User: The target is a SecDF P1 head subdomain domain-containing protein from Rhodobacterales, possibly just one domain of it: MTIRAALFTLLWSTTALANEAATVLFVSGPSRQLNFAQGDVLELHLSESGGQAEVFVRLGEPARDALADLTRLSVGQVIDIGFCDHIFTSPVVHASIDSGTFVITGTTVQRAEALRALWHGRTGCDELAPEIFELEAR

The starting design is a 94-residue minibinder: SAARRRRAAIRAEARAVLERHADDLEIDLSGPIEVFVTEEETAVIVAFRRRDGGYYYSEPELEDKRFDPDAFYEAVRSTAERGELRPILMATVQ

This is the structural model for those sequences.
């Protein structure tokens, strides 16, 4: 009696040991959703104006190319931008954006600061008070 | 804080320069003007709607973390003259 065992003992999930970076921002278009991790965002800057907050975002590669493709396919259509499973805003795309840059305006200081803290790795979506997603900008 | 007030002053000055020179820069004043001081205080990012209907941004440098209105204007103007203003997506929370 001979037993032939082709034992394939691949017991590892390489993605489990690689940093599963949390999504800092998502952009969802008609055909796909893009999730940007901490490392995909090169710059994030806040300002306050008129009782509201604004956020500037700059993406690096490959996220920049992914946003260019999504916006090109979405010209004339609405896309959703958000974080922590909450949509912040749903702008209409007027042109393909190949610079990897966008601005969120008219949000609250609390949400903008939460996003920056998330990007810096100082908090996680599970740690944020849910009330920040219920606030309305004036 | 002193830093927050300084950055707010820079943002206000940059906005005023853009508004004053809107004709030269072809800025659509009915659209938003957004201004950011980088966290390192090395640059001012300005984003605005131009009269062609598009949204653009520029990132003039700050020297010694100080705002110089004439240098700022010249940096934006020269970037625009070279056709190097970069498109940006402007997304307003409703």
């Amino acid at each position: 009696m001979t037993i032939r065992a082709a034992l394939f003992t691949l017991l590892w999930s390489t993605t489990a040991l690689a940093n599963e970076a949390a999504t800092v921002l998502f952009v969802s278009g008609p055909s796909r959703q893009l999730n940007f991790a901490q490392g995909d965002v090169l710059e994030l800057h806040l300002s306050e104006s008129g009782g509201q907050a604004e956020v500037f975002v700059r993406l690096g590669e490959p996220a920049r190319d992914a946003l260019a493709d999504l916006t090109r396919l979405s010209v004339g259509q609405v896309i959703d931008i958000g974080f922590c499973d909450h949509i912040f805003t749903s702008p209409v795309v007027h042109a393909s954006i190949d610079s990897g840059t966008f601005v969120i305006t008219g949000t609250t200081v609390q949400r903008a600061e939460a996003l920056r803290a998330l990007w810096h790795g100082r908090t996680g979506c599970d740690e944020l008070a849910p009330e920040i997603f219920e606030l309305e900008a004036r | 804080s002193a830093a927050r007030r300084r950055r707010a002053a820079i943002r206000a000055e940059a906005r005023a320069v853009l508004e004053r020179h809107a004709d030269d820069l072809e800025i659509d004043l009915s659209g938003p003007i957004e201004v950011f001081v980088t966290e390192e205080e090395t640059a001012v990012i300005v984003a605005f709607r131009r009269r062609d209907g598009g949204y653009y941004y520029s990132e003039p440098e700050l020297e010694d973390k100080r705002f110089d209105p004439d240098a700022f204007y010249e940096a934006v103007r020269s970037t625009a003259e070279r056709g190097e203003l970069r498109p940006i997506l402007m997304a307003t929370v409703q």

Where do they meet?

Expert: The binder's fourth strand pairs with the target strand running from Thr101 to Thr105. Its first strand lies against the target's His45 to Ser47 and Glu54 to Phe56, and salt bridges reach target Glu48, Arg58 and Arg116. All structures and outcomes here are computed, not measured. Each mutant is compared with the reference, the best design so far.

User: So if I introduce E59L, does binding go down?

Expert: Yes, it is predicted to drop. Binder Glu59, in a loop, forms a salt bridge with target Arg58 while sitting near the like-charged Glu43. Leucine makes no lasting contact, and binder Tyr57 loses its hydrogen bond to Arg58, though this mutant alone cannot show whether those losses cause the drop. The starting design remains the reference.

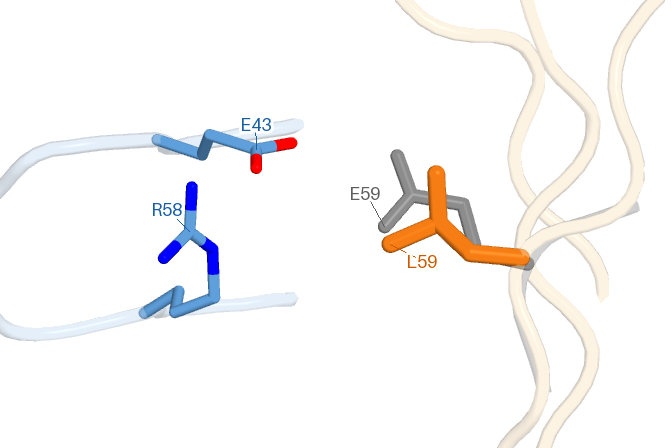
E59L beside target Glu43 and Arg58, with the old side chain gray, the new one orange and target residues blue. Each close-up shows one of several predicted models, with close polar atoms joined by dashes; the discussion ignores those that don't recur across predictions.

User: Is A47M tolerated without loss of affinity?

Expert: No, predicted affinity falls sharply. Ala47, on the binder's second strand, only grazes target Val103. Methionine packs against it, and binder Met90 gains contact with target Thr105. Despite the added contacts, the longer side chain probably crowds a space suited to alanine.

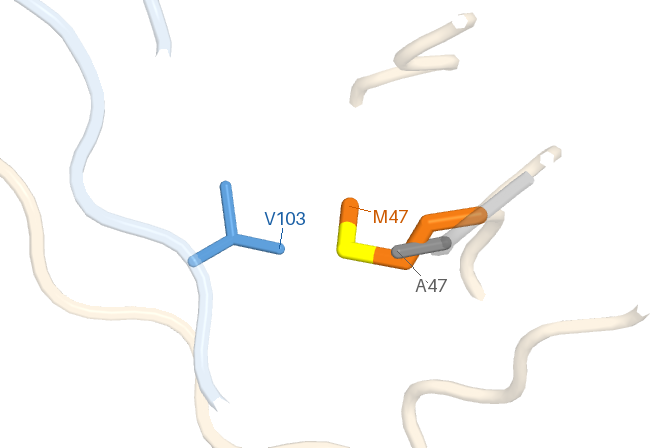
A47M beside target Val103.

User: Tell me whether E34D affects how the binder binds the target.

Expert: It doesn't appear to in the predictions. Glu34, on the binder's first strand, rests against target Glu54 and Thr105. The shorter aspartate no longer reaches Thr105 but keeps a negative charge beside Glu54. Binder Met90 also loses contact with target Val103, at no evident cost. Ties are not carried forward, so Glu34 stays.

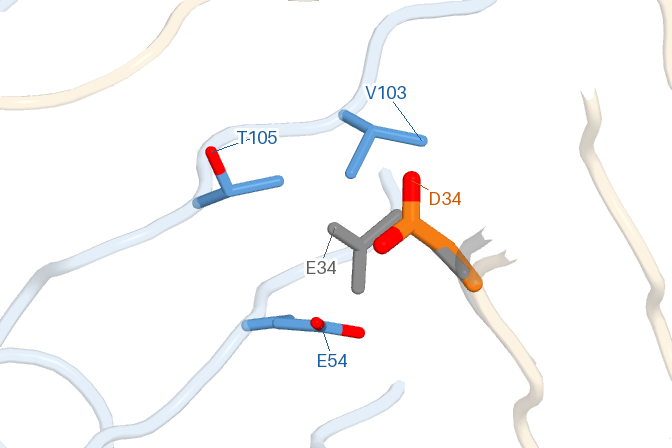
E34D with target Glu54, Val103 and Thr105.

User: Can the E59G mutant out-bind the reference?

Expert: No, it is predicted to tie. Like leucine, glycine gives up the salt bridge to target Arg58, the closeness to target Glu43 and binder Tyr57's hydrogen bond. Those losses therefore don't explain the leucine result by themselves. A bulky hydrophobic side chain may simply suit this loop poorly.

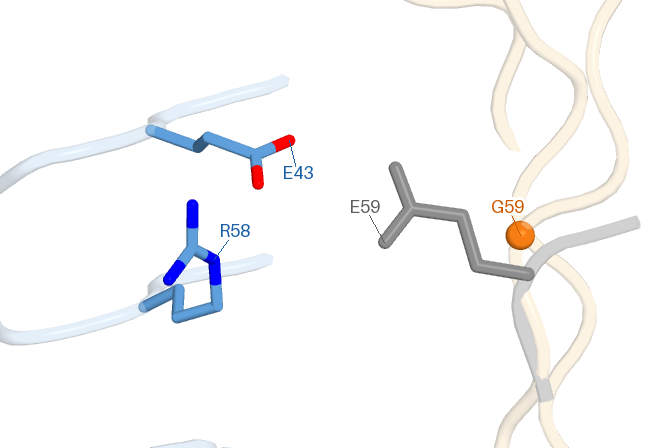
E59G with target Glu43 and Arg58.

User: Hypothetically, would R4M make this binder worse at binding the target or better?

Expert: Neither, as modelled. Arg4, on the binder's first helix, forms a salt bridge with target Glu48, which methionine merely brushes. The bridge seems to add little, as is common when water competes for both charges.

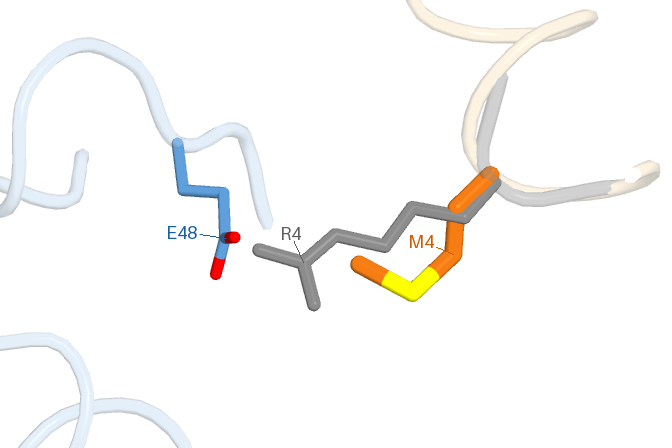
R4M beside target Glu48.

User: And if I introduce R4L, does binding go down?

Expert: No, predicted binding holds steady. Leucine loses the bridge to target Glu48 and finds no stable partner, while binder Ala91 picks up contact with target Thr89. This again suggests that the bridge is dispensable.

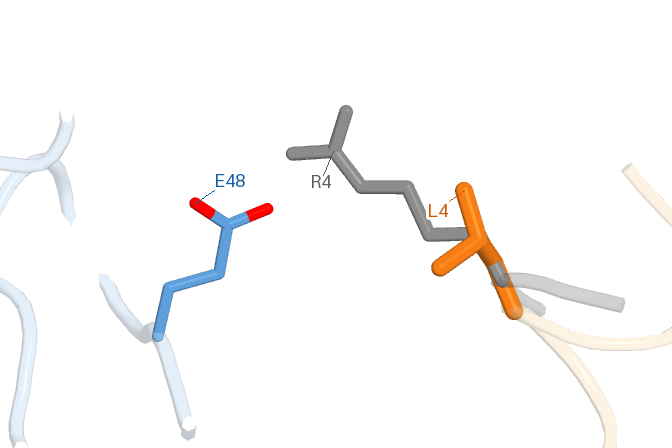
R4L beside target Glu48.

User: Is E39D tolerated without loss of affinity?

Expert: Yes, with predicted affinity about unchanged. Glu39, in a binder loop, makes a backbone hydrogen bond to target His45 and a salt bridge with target Arg116. Aspartate preserves both, so either acid seems long enough. Binder Arg86 also comes near the like-charged target Arg64, without an apparent net penalty.

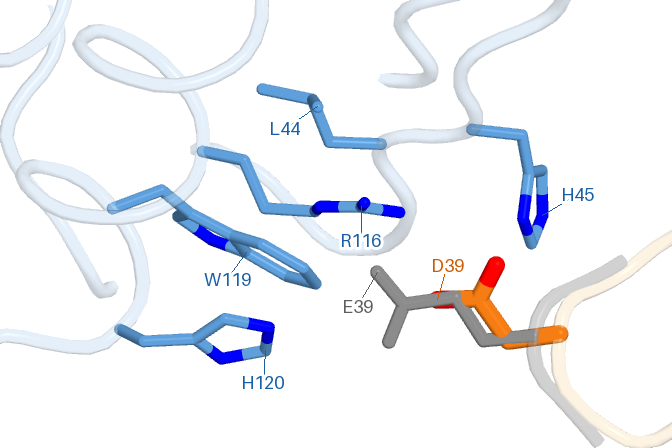
E39D with target His45, Arg116, Trp119 and His120.

User: Tell me whether P87K affects binding.

Expert: It seems to: predicted binding improves. Pro87 lies in the loop leading into the binder's fourth strand, with backbone hydrogen bonds to target Ser99 and Thr101. Lysine keeps only the one to Ser99, so the contacts don't explain the gain. Removing proline's ring may relax the loop, or a positive charge may suit nearby target Asp98, although the lysine shows no salt bridge. P87K is carried forward into the reference.

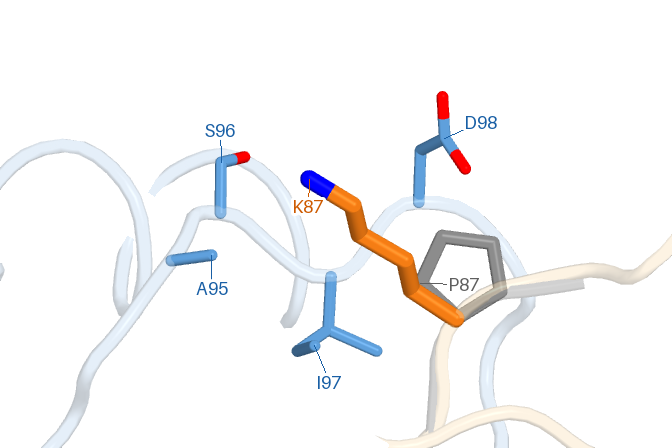
P87K with target Ala95, Ser96, Ile97 and Asp98.

User: Can adding E59I out-bind that new reference?

Expert: No, it is predicted to fall short. Isoleucine has no lasting target contact, and target Arg58 loses both its salt bridge and its hydrogen bond from binder Tyr57. Since glycine sheds the same bonds harmlessly, the likelier problem with isoleucine and leucine is hydrophobic bulk that finds nothing on the target to cover.

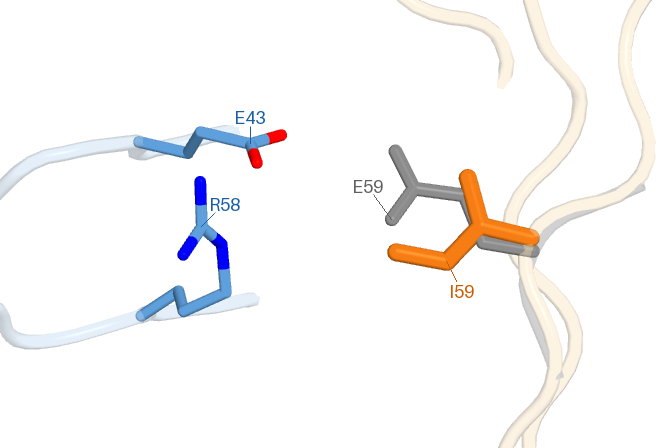
E59I with target Glu43 and Arg58.

User: Would Q94K make binding worse or better?

Expert: Neither, according to the prediction. Gln94, the binder's last residue, only skims target Glu136. Lysine could in principle pair with that acid but forms no persistent contact, perhaps because the chain end is mobile.

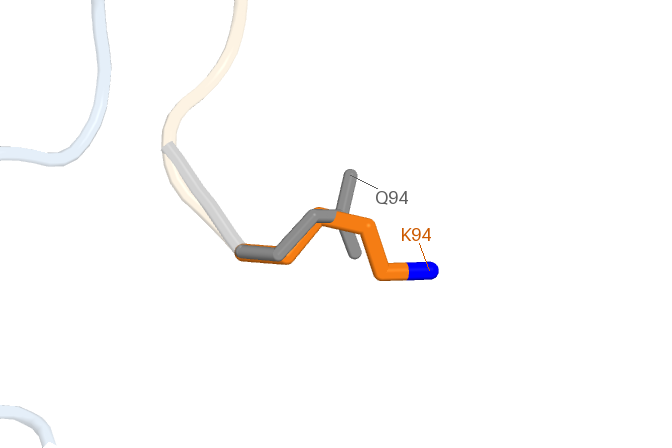
Q94K, with no target residue close enough to be drawn.

User: If I introduce I88H, does binding go down?

Expert: Yes, predicted binding drops steeply. Ile88, just before the binder's fourth strand, nestles against target Phe56, Thr101, Phe102 and Val103. Histidine touches the same residues and even adds a hydrogen bond to Thr101. This largely hydrophobic patch probably prefers an aliphatic side chain to a flat, polar ring, whose new bond may not repay the cost of leaving water.

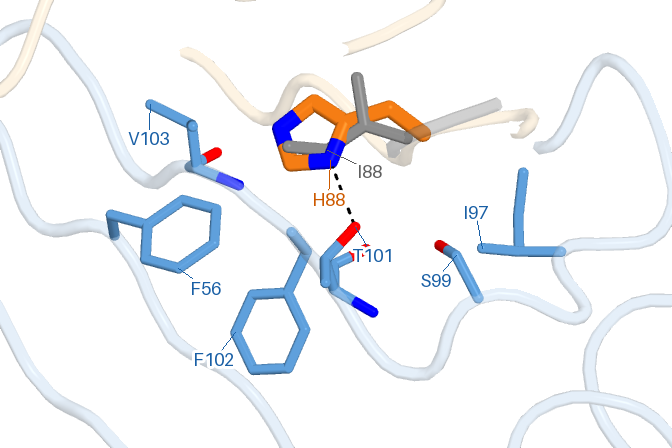
I88H with target Phe56, Thr101, Phe102 and Val103.

User: Is I45V tolerated without loss of affinity?

Expert: Yes, computed affinity stays about the same. Ile45, on the binder's second strand, contacts target His45 and Phe56. Valine, one carbon smaller, keeps only Phe56, which appears to be enough. Binder Tyr57 and Glu59 also lose their bonds to target Arg58, another sign that these matter little.

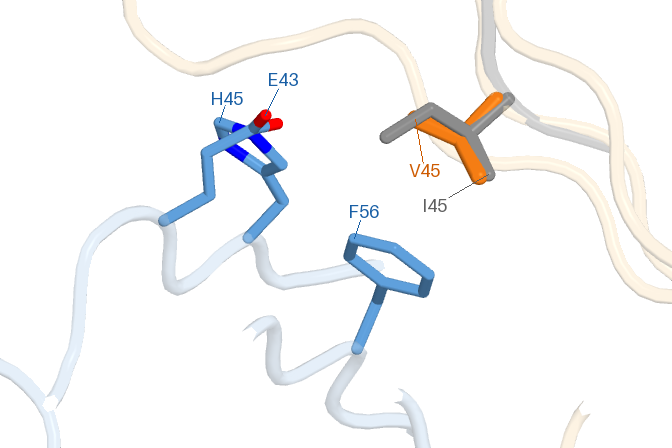
I45V with target Glu43, His45 and Phe56.

User: Tell me whether V37Q affects how the binder binds.

Expert: It seems to: modelled binding weakens. Valine and glutamine alike make only glancing contact with target His45 from the binder's first strand, but the mutant loses the salt bridge between binder Glu39 and target Arg116. The effect may be indirect: valine favors strands and could help position the following loop.

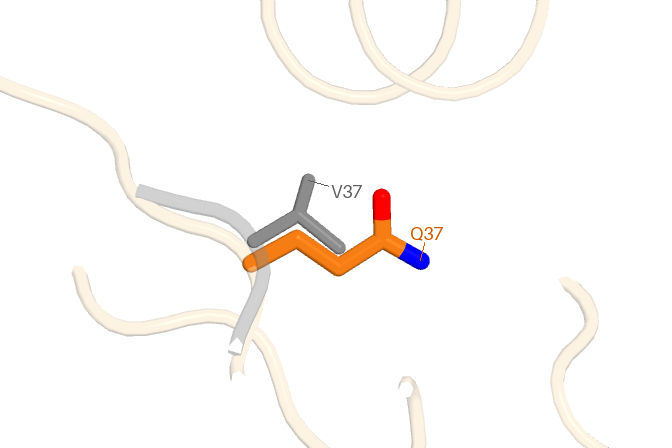
V37Q, with no target residue near enough to be shown.

User: Can the G54L mutant out-bind the reference?

Expert: Yes, it is predicted to. Gly54, on the binder's third strand, has no stable contact with the target, whereas leucine reaches His94 and Ala95 in a target loop. Covering that extra surface with a nonpolar side chain plausibly accounts for the gain. The reference now carries both P87K and G54L.

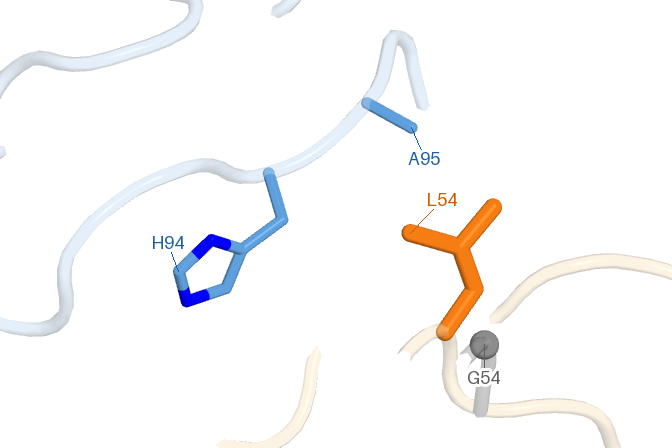
G54L beside target His94 and Ala95.

User: Hypothetically, would M90F make binding worse or better?

Expert: Neither better nor worse, as predicted. Met90, on the binder's fourth strand, lies against target Val103. Phenylalanine keeps that contact and adds target Thr105, while binder Tyr57 gains contact with target Phe56. There seems to be room for a ring but no reward for it, so Met90 stays.

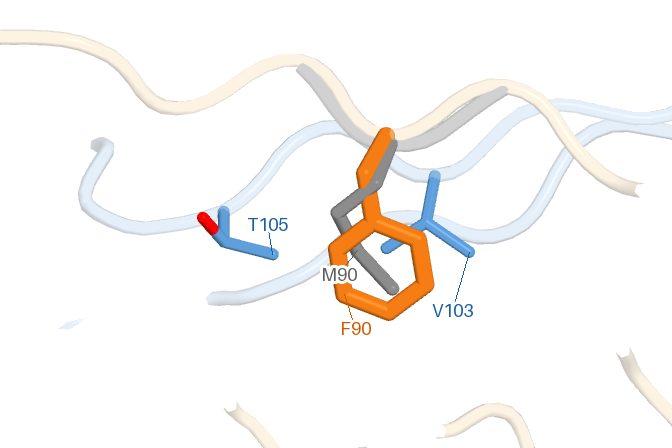
M90F with target Val103 and Thr105.

User: So if I introduce L89D, does binding go down?

Expert: Yes, the predicted loss is large. Leu89, on the binder's fourth strand, packs against target Ile97 and Phe102 while its backbone pairs with Thr101 and Val103. Aspartate loses all of this, instead hydrogen bonding to the backbone of target Asp98 and Ser99, close to Asp98's negative charge.

The whole binder shifts. Its Leu54 leaves target His94 and Ala95, and its Glu34 leaves target Thr105. New contacts from binder Glu39 to target Arg116 and His120, and from binder Ile45 to target His45, don't compensate. Leu89 probably serves as a hydrophobic anchor for the strand pairing.

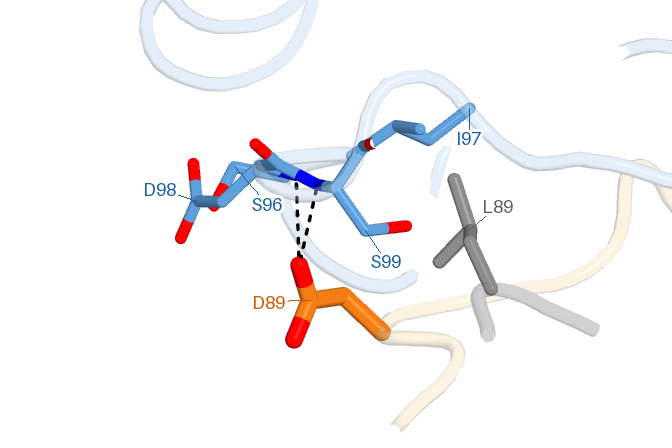
L89D near target Ser96, Ile97, Asp98 and Ser99, with the old binder laid onto the new pose.

User: Is V93A tolerated without loss of affinity?

Expert: Yes, expected affinity is essentially unchanged. Val93, just past the binder's fourth strand, touches target Phe88, Gly106 and Thr107 and shares a backbone hydrogen bond with Thr105. Alanine keeps that bond and the Thr107 contact, suggesting that the remaining packing contributes little. The reference keeps Val93.

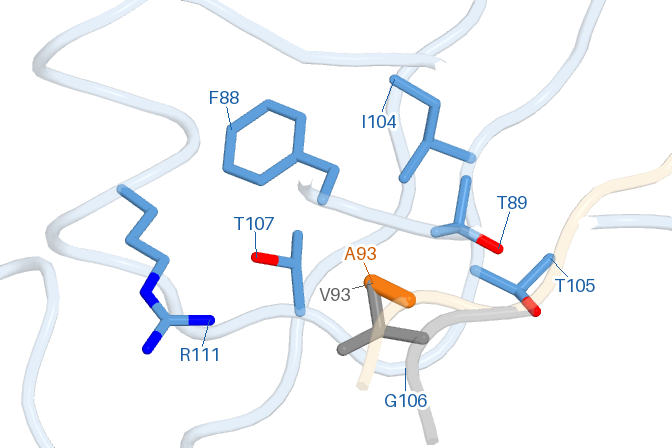
V93A with target Phe88, Thr105, Gly106 and Thr107.

User: Which design is best overall?

Expert: The one carrying P87K and G54L, which has a confidently modelled interface and is predicted to bind far better than the start: SAARRRRAAIRAEARAVLERHADDLEIDLSGPIEVFVTEEETAVIVAFRRRDGLYYYSEPELEDKRFDPDAFYEAVRSTAERGELRKILMATVQ

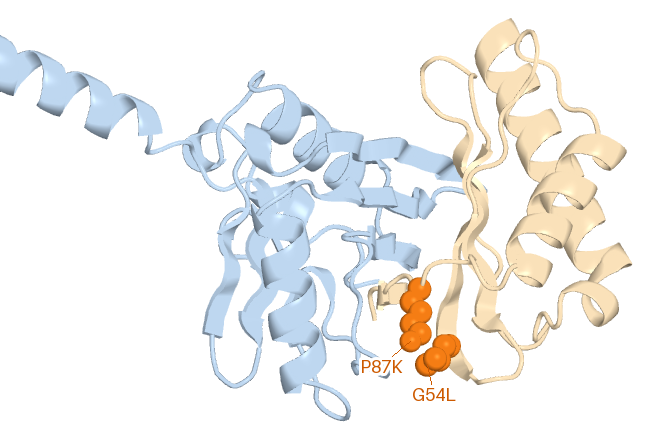
The final complex, with the target pale blue, the binder pale orange and the side chains from P87K and G54L as orange spheres.

User: What does this target want from a binder?

Expert: The predictions favor a binder strand paired with target Thr101 to Thr105, supported by aliphatic side chains at binder positions 88 and 89 against target Phe56, Ile97, Phe102 and Val103. They also favor leucine at binder position 54 to reach target His94 and Ala95, lysine over proline at 87, a small residue at 47 and valine over glutamine at 37. Binder Phe36 lies across a broad patch around target His45 and Phe56, though no mutant tests it.

The predictions are indifferent to the changes tried at binder positions 4, 34, 39, 45, 90, 93 and 94, and the salt bridges to target Glu48 and Arg58 look optional. They argue against putting histidine at binder position 88, an acid at 89, bulk at 47 or a large aliphatic side chain at 59. An added contact seems to help only when the side chain's size and polarity suit the surface it meets.